Designing a nanobody against a peptidylprolyl isomerase

Our target was a vertebrate peptidylprolyl isomerase, an enzyme that speeds rotation about the peptide bond preceding proline. The site was an aromatic pocket formed by strands and a helix, rimmed by loops.

The target sequence: MGVDLETISPGDGRTFPKKGQTCVVHYTGMLQNGRKFDSSRDRNKPFKFKIGRQEVIKGWEEGVAQMSLGQRAKLTCSPDVAYGATGHPGVIPPNATLIFDVELIRIE

The starting nanobody: QLQLVESGGGLVQAGGSMRLSCAASGSISGYVMGWHRQAPGKQRELVAAIYGENIYYDDSVKGRFTISRDNTKNTVYLQMNSLKVEDTAVYYCARIESLPSIREYWGQGTQVTVSS

Predicted structure:
């Protein structure tokens, strides 16, 4: 169902985001063919969002909640937890599975 | 808070050309930038988008419109050639804050009117 998480680098294994906390991440988003469509690293600026507030796609809500502080992981998001049949015209095709390399830098 | 200000719109005869500009109050480097338009009674639609070397155009404007960017001036452009009456719309500039997010920044729009 939905999102698959594969660890690239472990976190502390103890500190997990709680609903309402701000997650500070770096990420790179790719299509299954490896084409990058977005990256906070290209901006040299971490991305922040409040987990559990529906500020991000469902795959991130579910996936980042399973990451511990300092962890870097590959999140594979099926269309039903990403952009579905609609996609995001010009950027994300319809029914796309998305791959995110996400690093949880800080929880605030 | 990021602000986007469109300019360059106005009245133009069919077959003519027009260049829209979008000035950002902050960096656009590394972001997906886009132009959308909304004709009377229709939903807003994506016209063109640019991310790095990746450029998208809607089929209705391909070959006539060119999106470009100047990251040092934090400005995005839309060169519109061979304009048709059907291109009449309010044109909006957008910056996607982060694609995993539902948050986008939008300009106020600039009217383009193509007369026959």
């Amino acid at each position: 169902m939905g999102v698959d998480l594969e660890t690239i680098s472990p976190g502390d294994g103890r500190t997990f985001p709680k609903k309402g906390q701000t997650c500070v991440v770096h990420y790179t988003g790719m299509l299954q063919n490896g084409r990058k469509f977005d990256s906070s690293r290209d901006r040299n600026k971490p991305f922040k969002f409040k987990i559990g507030r529906q500020e991000v796609i469902k795959g991130w809500e579910e996936g980042v909640a399973q990451m511990s502080l300092g962890q870097r992981a590959k999140l594979t998001c099926s269309p039903d937890v990403a952009y579905g049949a609609t996609g995001h015209p010009g950027v994300i095709p319809p029914n796309a599975t998305l791959i995110f390399d996400v690093e949880l830098i800080r929880i605030e | 808070q990021l602000q986007l200000v469109e300019s360059g719109g106005g009245l133009v005869q069919a077959g003519g050309s027009m260049r829209l500009s979008c000035a950002a109050s902050g960096s656009i480097s590394g972001y997906v930038m886009g132009w959308h338009r909304q004709a009377p009674g229709k939903q807003r639609e994506l016209v063109a988008a640019i991310y790095g070397e990746n450029i998208y155009y809607d089929d209705s404007v391909k070959g006539r419109f060119t999106i470009s960017r100047d990251n040092t001036k934090n400005t995005v452009y839309l060169q519109m050639n061979s304009l048709k009456v059907e291109d009449t719309a309010v044109y909006y500039c957008a910056r996607i804050e982060s694609l995993p997010s539902i948050r986008e920044y939008w300009g106020q729009g600039t009217q383009v009117t193509v007369s026959s």

Every structure here, and every gain, loss or tie, was computed rather than measured. Numbering runs sequentially along each chain, not by an antibody scheme, and residues belong to the binder unless assigned to the target.

At the start, the nanobody's third binding loop, CDR3, reached into the pocket, while CDR1 and CDR2 lay along the rim. Each new design was made from, and compared with, the best so far, which we'll call the working design.

1. We began with Tyr51Thr and Pro100Asn. In CDR2, Tyr51 had hydrogen-bonded to target Ser39 and Asp42; in CDR3, Pro100 had rested against target Tyr27 and Trp60. The bottom line was poorer predicted binding, so we kept the starting design. No reliable pose emerged, though a polar asparagine may have suited the aromatic pocket badly.

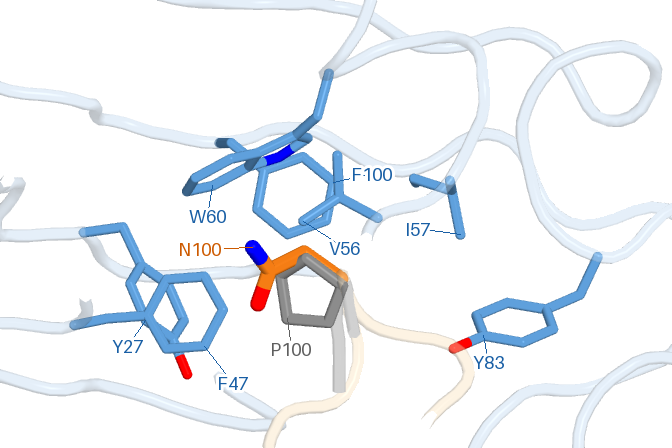
Pro100Asn is shown with the old side chain gray, the new one orange and target residues, including Tyr27 and Trp60, blue. The close-ups each come from a single predicted structure, whose polar contacts are dashed; the description keeps to bonds found in a majority of the models.

2. Next came Ser98Ala, Leu99Ile and Pro100Val. Ser98 had hydrogen-bonded to target Tyr27, Leu99 had lain against target Phe37, Val91 and Ile92, and Pro100 had occupied the pocket. The complex was predicted to form more readily, and this became the working design. Ala98 packed against target Tyr27, Ile99 kept leucine's contacts, and Val100 met target Ile57, Trp60 and Phe100. Arg103 also gained a salt bridge to target Glu55. Better nonpolar fit probably helped, though no single mutation could be credited.

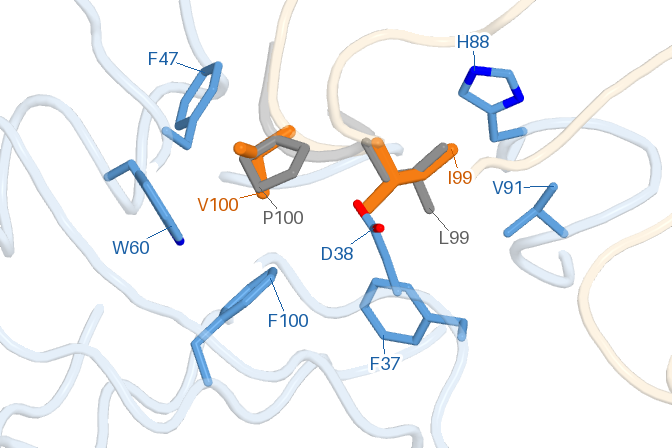
Leu99Ile and Pro100Val are shown among target Phe37, Trp60, Val91 and Phe100.

3. Gly30Arg and Asn54Asp changed a CDR1 glycine whose backbone bonded to target Arg43, and a CDR2 asparagine that grazed target Arg35 and Lys36. This sequence was predicted to bind far more loosely and was dropped. Without a dependable pose, repulsion between the new arginine and target Arg43 remained a guess.

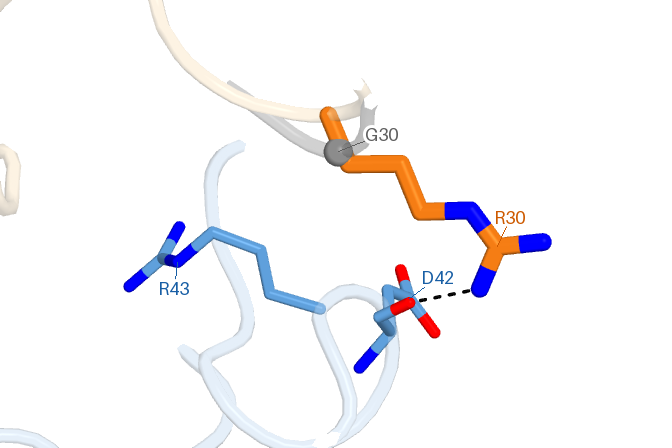
Gly30Arg is shown beside target Asp42 and Arg43.

4. Ser29Asp came with Ile99Tyr. Ser29 had only brushed target Arg43, whereas Ile99 had nestled among target Phe37, His88, Val91 and Ile92. The computed verdict was much worse binding, and we kept neither. The binder could not be placed confidently; perhaps tyrosine was too bulky for that niche.

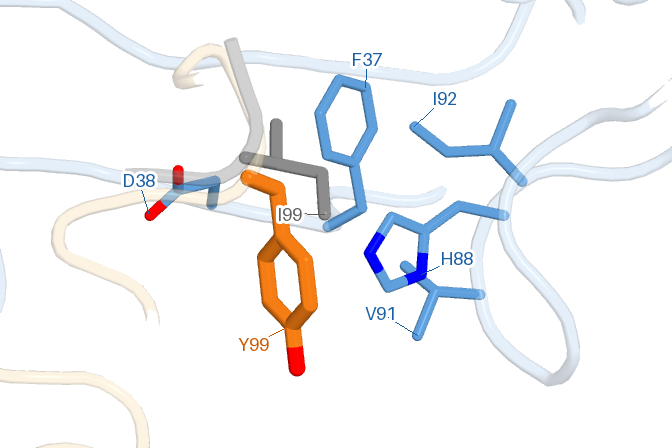
Ile99Tyr is shown with target Phe37, His88, Val91 and Ile92.

5. Tyr51Phe and Arg103Lys altered the tyrosine bonded to target Ser39 and Asp42, and the CDR3 arginine that held target Glu55 and the target's Lys48 backbone. Modelled recognition was far poorer, and the working design stood. Phe51 still packed but made no hydrogen bonds, while Lys103 had no lasting contact. Either loss could have mattered; lysine offers less reach and fewer bonding options than arginine.

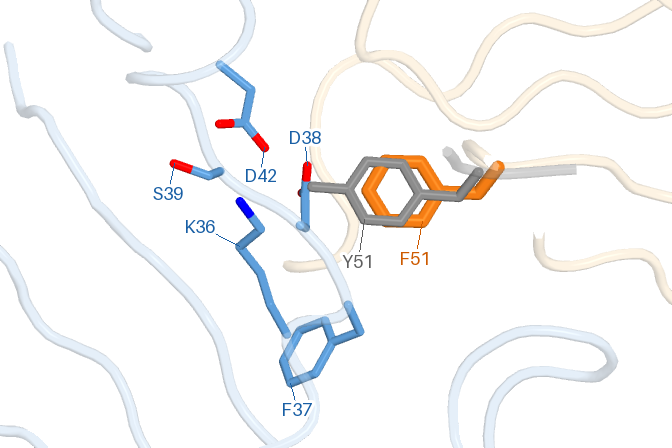
Tyr51Phe is shown near target Phe37, Asp38, Ser39 and Asp42.

6. Val32Tyr and Glu104Tyr replaced two loosely engaged residues: CDR1's Val32, near target Phe37 and Val91, and CDR3's Glu104, near target His88. The upshot was improved predicted binding, and both were carried forward. Tyr32 lay against target His88 and Val91 and hydrogen-bonded to the backbone of target Pro89, while Tyr104 hardly engaged. The longer side chain at 32 seemed to bridge a gap to this loop.

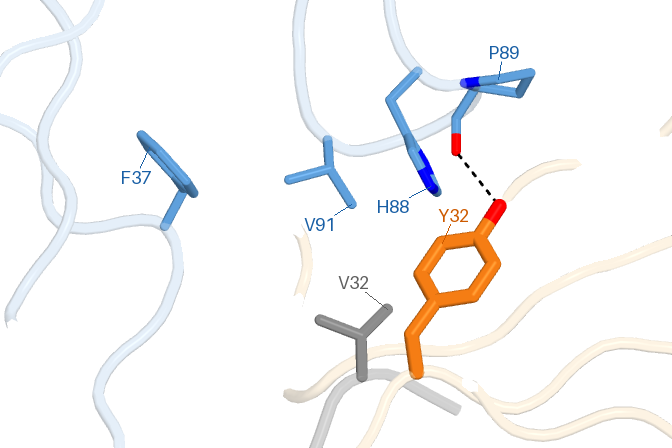
Val32Tyr is shown with target His88, Pro89 and Val91.

7. Glu97Asp shortened a CDR3 residue that touched target Phe47 and bonded through its backbone to target Arg43. The modelled complex formed more readily, so we kept the mutation. Asp97 made the same contacts, and small packing shifts nearby did not clearly explain the gain.

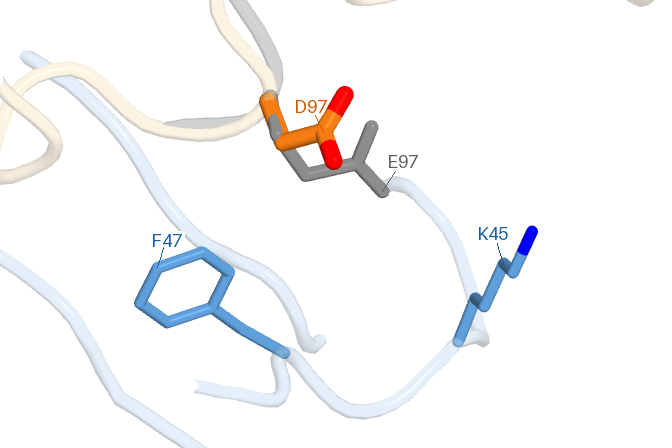
Glu97Asp is shown beside target Lys45 and Phe47.

8. Ala98Leu, Ile99Leu and Val100Met revisited the loop tip, whose residues had touched target Tyr27, Phe37 and Trp60, respectively. The sequence was expected to bind much more loosely and was set aside. The pose shifted: Leu99 took over the pocket, Met100 moved toward target Phe49 and Glu55, and Asp97 lost its contacts. The added bulk at 98 and 100 may have pushed the loop out of register.

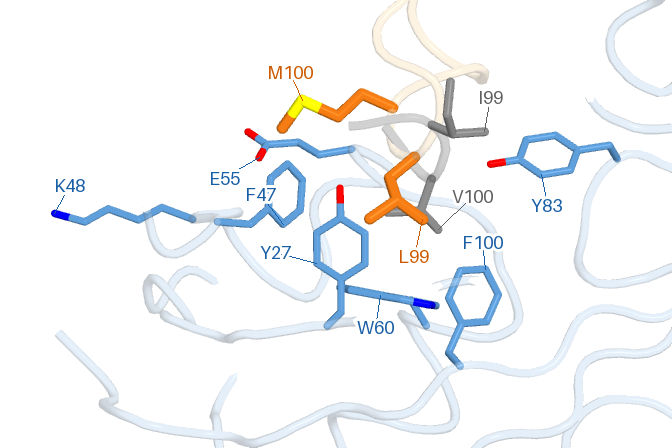
Ile99Leu and Val100Met are shown among target Tyr27, Phe47, Glu55 and Trp60.

9. Ile96Gln changed a CDR3 residue that had scarcely reached target His88. The predicted verdict was improved binding, and Gln96 joined the working design. It both packed against that histidine and hydrogen-bonded to it, suggesting that an amide suited the polar ring better than a hydrocarbon did.

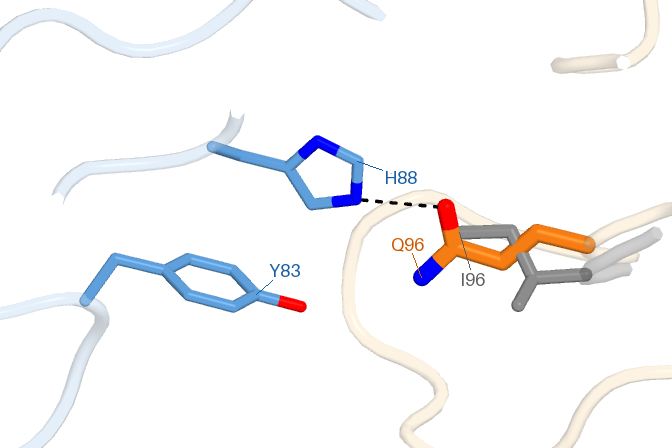
Ile96Gln is shown with target Tyr83 and His88.

10. Then came Gly30Thr and Tyr51Ala. Gly30 had made its backbone bond to target Arg43, and Tyr51 by now contacted target Asp38 and Val91. Predicted recognition was essentially intact, and the working design stayed. Thr30 kept the bond and added packing, while Ala51 nearly lost touch. Either the tyrosine was dispensable or the mutations offset each other.

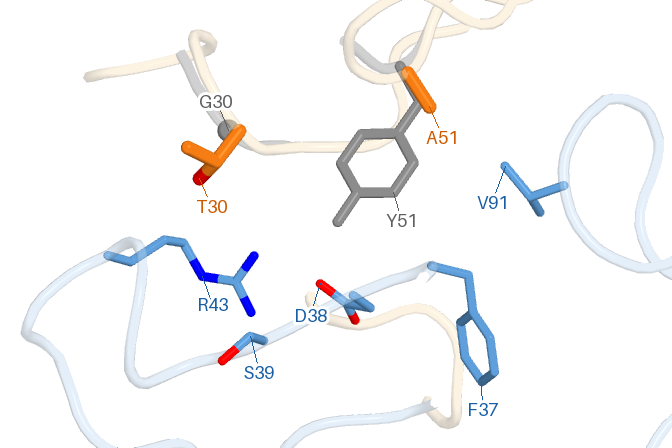
Tyr51Ala and Gly30Thr are shown with target Asp38, Arg43 and Val91.

11. Asp97Ile, Ile102Asn and Arg103Tyr all fell in CDR3. Asp97 had bonded to target Arg43, Ile102 had leaned on target Gln54 and Glu55, and Arg103 had paired with that glutamate. On balance, predicted binding was about the same, and none was adopted. Ile97 touched target Phe47, Asn102 bonded to the backbone of target Gln54 and Val56, and Tyr103 still packed against target Glu55. These contacts may have compensated for the lost salt bridge.

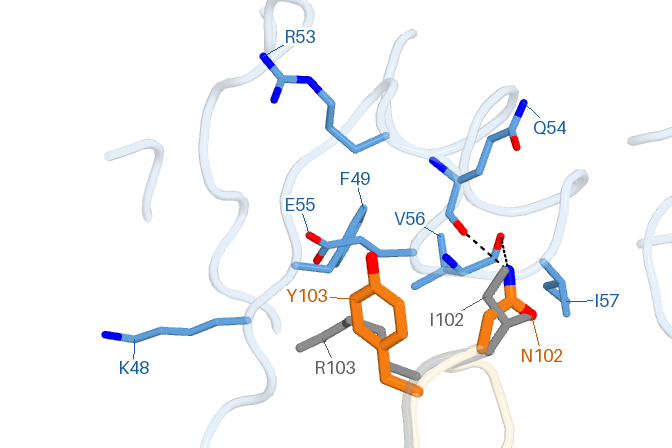
Ile102Asn and Arg103Tyr are shown along target Gln54, Glu55 and Val56.

12. Tyr31Glu and Tyr51Trp replaced one tyrosine lying on target Arg43 and another on target Asp38 and Val91. The complex was computed to form about as readily, so we moved on without them. Glu31 made a salt bridge to target Lys45, and Trp51 bonded to the backbone of target Phe37. However, Gly30 and Tyr32 lost hydrogen bonds, possibly cancelling any benefit.

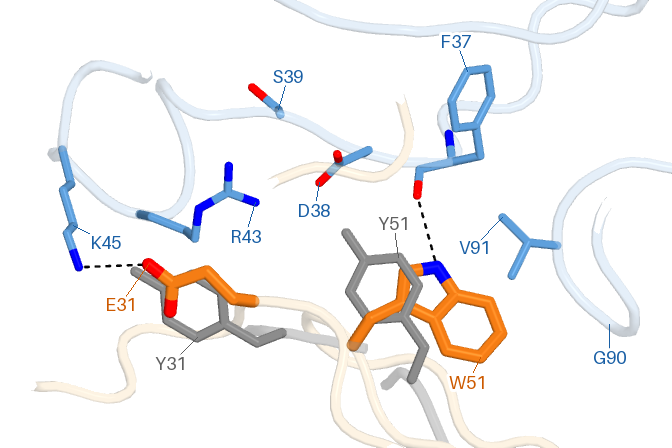
Tyr51Trp and Tyr31Glu are shown with target Phe37, Arg43, Lys45 and Val91.

13. Tyr32Gln, Asn54Gln and Arg103His came together. Tyr32 had covered target His88 and Val91, Asn54 had skimmed target Gly90, and Arg103 had held target Glu55. This sequence bound far more loosely in the prediction and was discarded. Both glutamines made only glancing contact, and His103 made none that persisted. Loosening two parts of the rim together was the likely cost.

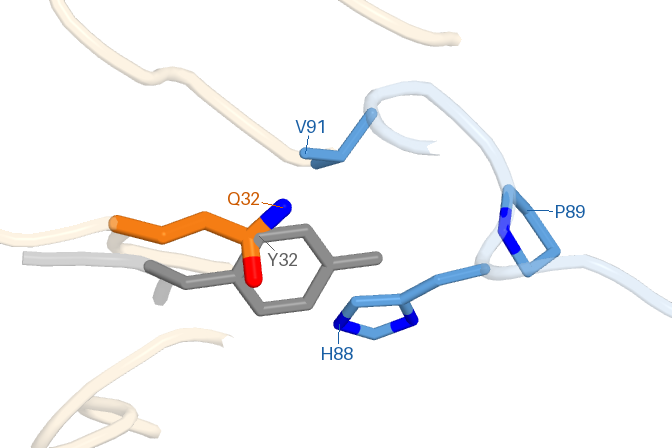
Tyr32Gln is shown beside target His88, Pro89 and Val91.

14. Tyr32Glu alone replaced the ring that lay along target His88, Pro89 and Val91. The computed verdict was worse binding, so tyrosine stayed. Glu32 touched and hydrogen-bonded to the histidine but missed the proline and valine, suggesting that a polar link could not replace the ring's broader coverage.

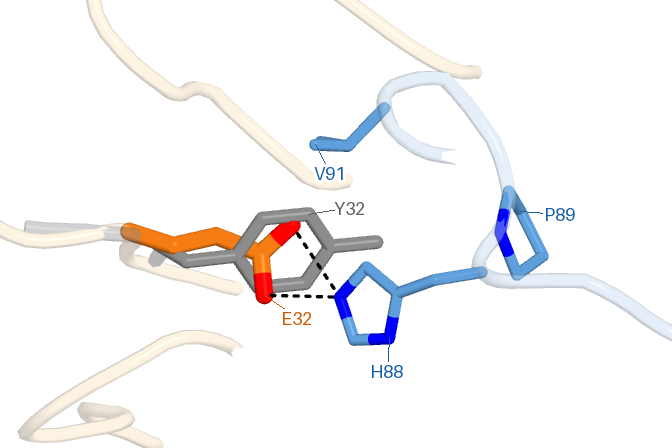
Tyr32Glu is shown with target His88, Pro89 and Val91.

15. Tyr51Met was paired with Ile102Leu. Tyr51 had hydrogen-bonded to target Asp38, and Ile102 had rested on target Gln54 and Glu55. Predicted recognition was better, and this became the working design. Met51 simply packed against target Asp38, while Leu102 kept a backbone bond to target Glu55 and reached target Val56 and Ile57. That hydrophobic contact plausibly helped, although neither mutation was tested alone.

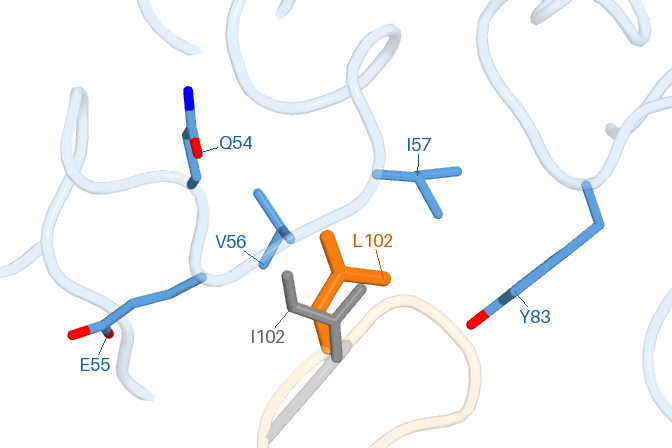
Ile102Leu is shown along target Glu55, Val56 and Ile57.

16. Tyr32Val restored the starting residue where tyrosine had spanned target His88, Pro89 and Val91. The bottom line was much poorer predicted binding, and we retained tyrosine. Valine only grazed the histidine. This single change supported the idea that Tyr32 had contributed to the gain in design 6.

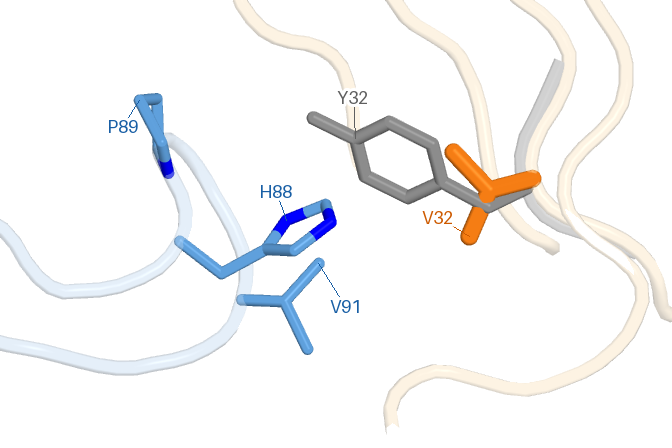
Tyr32Val is shown near target His88, Pro89 and Val91.

17. Tyr32Asp and Tyr104Leu changed two partners of target His88, the first packed against it and the second by now hydrogen-bonded to it. The complex was predicted to form far less readily, and both mutations were dropped. Neither new residue held a steady contact, and Gln96 and framework Leu46 lost packing too. The hold on this target loop had apparently unravelled.

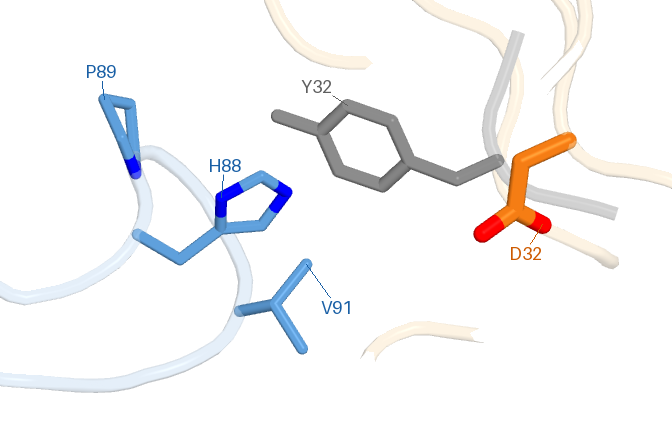
Tyr32Asp is shown beside target His88, Pro89 and Val91.

18. Ile99Asn put a polar side chain where isoleucine had touched target Phe37, Val91 and Ile92. The sequence was predicted to bind more loosely, so isoleucine remained. Asn99 preserved the backbone bonds to target Asp38 and Tyr83 but lost target Val91 and Ile92, implying that nonpolar packing mattered in its own right.

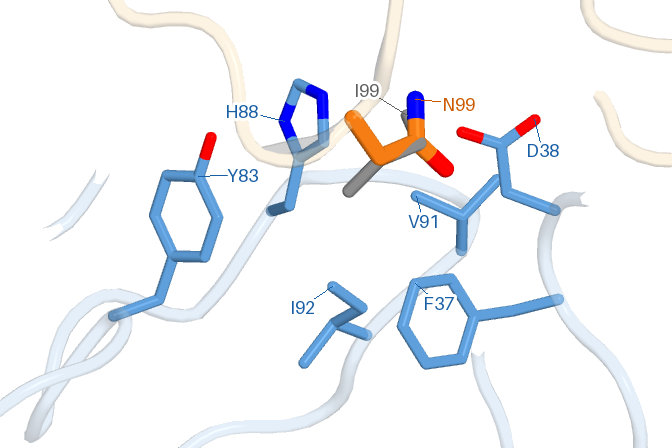
Ile99Asn is shown among target Phe37, Asp38, Val91 and Ile92.

19. Ser29Met changed a CDR1 residue at the fringe of target Arg43. Predicted binding held about steady, and the mutation was not kept. Methionine made equally little contact, probably because this position lay at the edge of the interface.

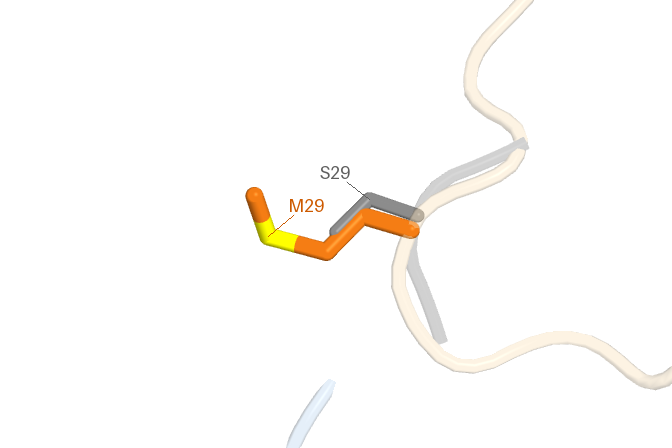
Ser29Met is shown with no target residue close enough to draw.

The best overall was design 15: QLQLVESGGGLVQAGGSMRLSCAASGSISGYYMGWHRQAPGKQRELVAAIMGENIYYDDSVKGRFTISRDNTKNTVYLQMNSLKVEDTAVYYCARQDAIVSLRYYWGQGTQVTVSS

It carried Val32Tyr, Tyr51Met, Ile96Gln, Glu97Asp, Ser98Ala, Leu99Ile, Pro100Val and Ile102Leu. Its interface was confidently modelled, and its predicted binding was far better than at the start.

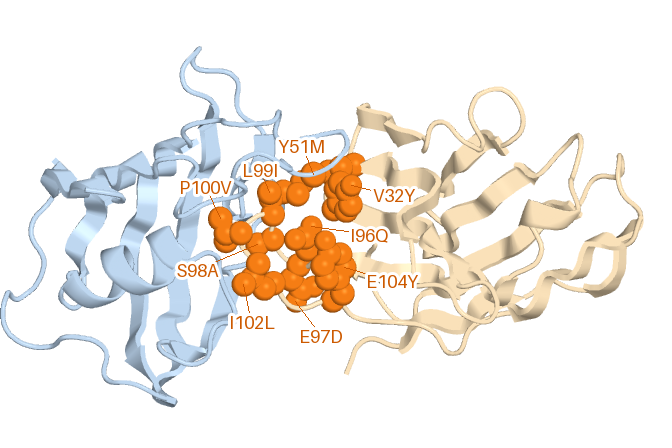
The final complex is shown with the target pale blue, the binder pale orange and the mutated side chains as orange spheres.

So what did this target want? At the centre, the predictions favored a compact, nonpolar CDR3 tip: Ala98 against target Tyr27 and Phe47, Ile99 among target Phe37, Val91 and Ile92, and Val100 against target Trp60, with backbone hydrogen bonds securing the loop.

On the rim, they favored Tyr32 spanning the target's His88 loop, with a hydrogen-bonding Gln96 alongside. Across the pocket, the best design placed Leu102 against target Val56 and Ile57, and Arg103 against target Glu55. Aspartate was preferred to glutamate at 97, while position 51 accepted varied side chains in combination with other mutations.

The predictions argued against enlarging the loop tip, making 99 polar, or trading Tyr32 for a small or acidic residue. Designs that lost contact at 103, or placed arginine at 30, also fared badly, though those changes were never tested alone.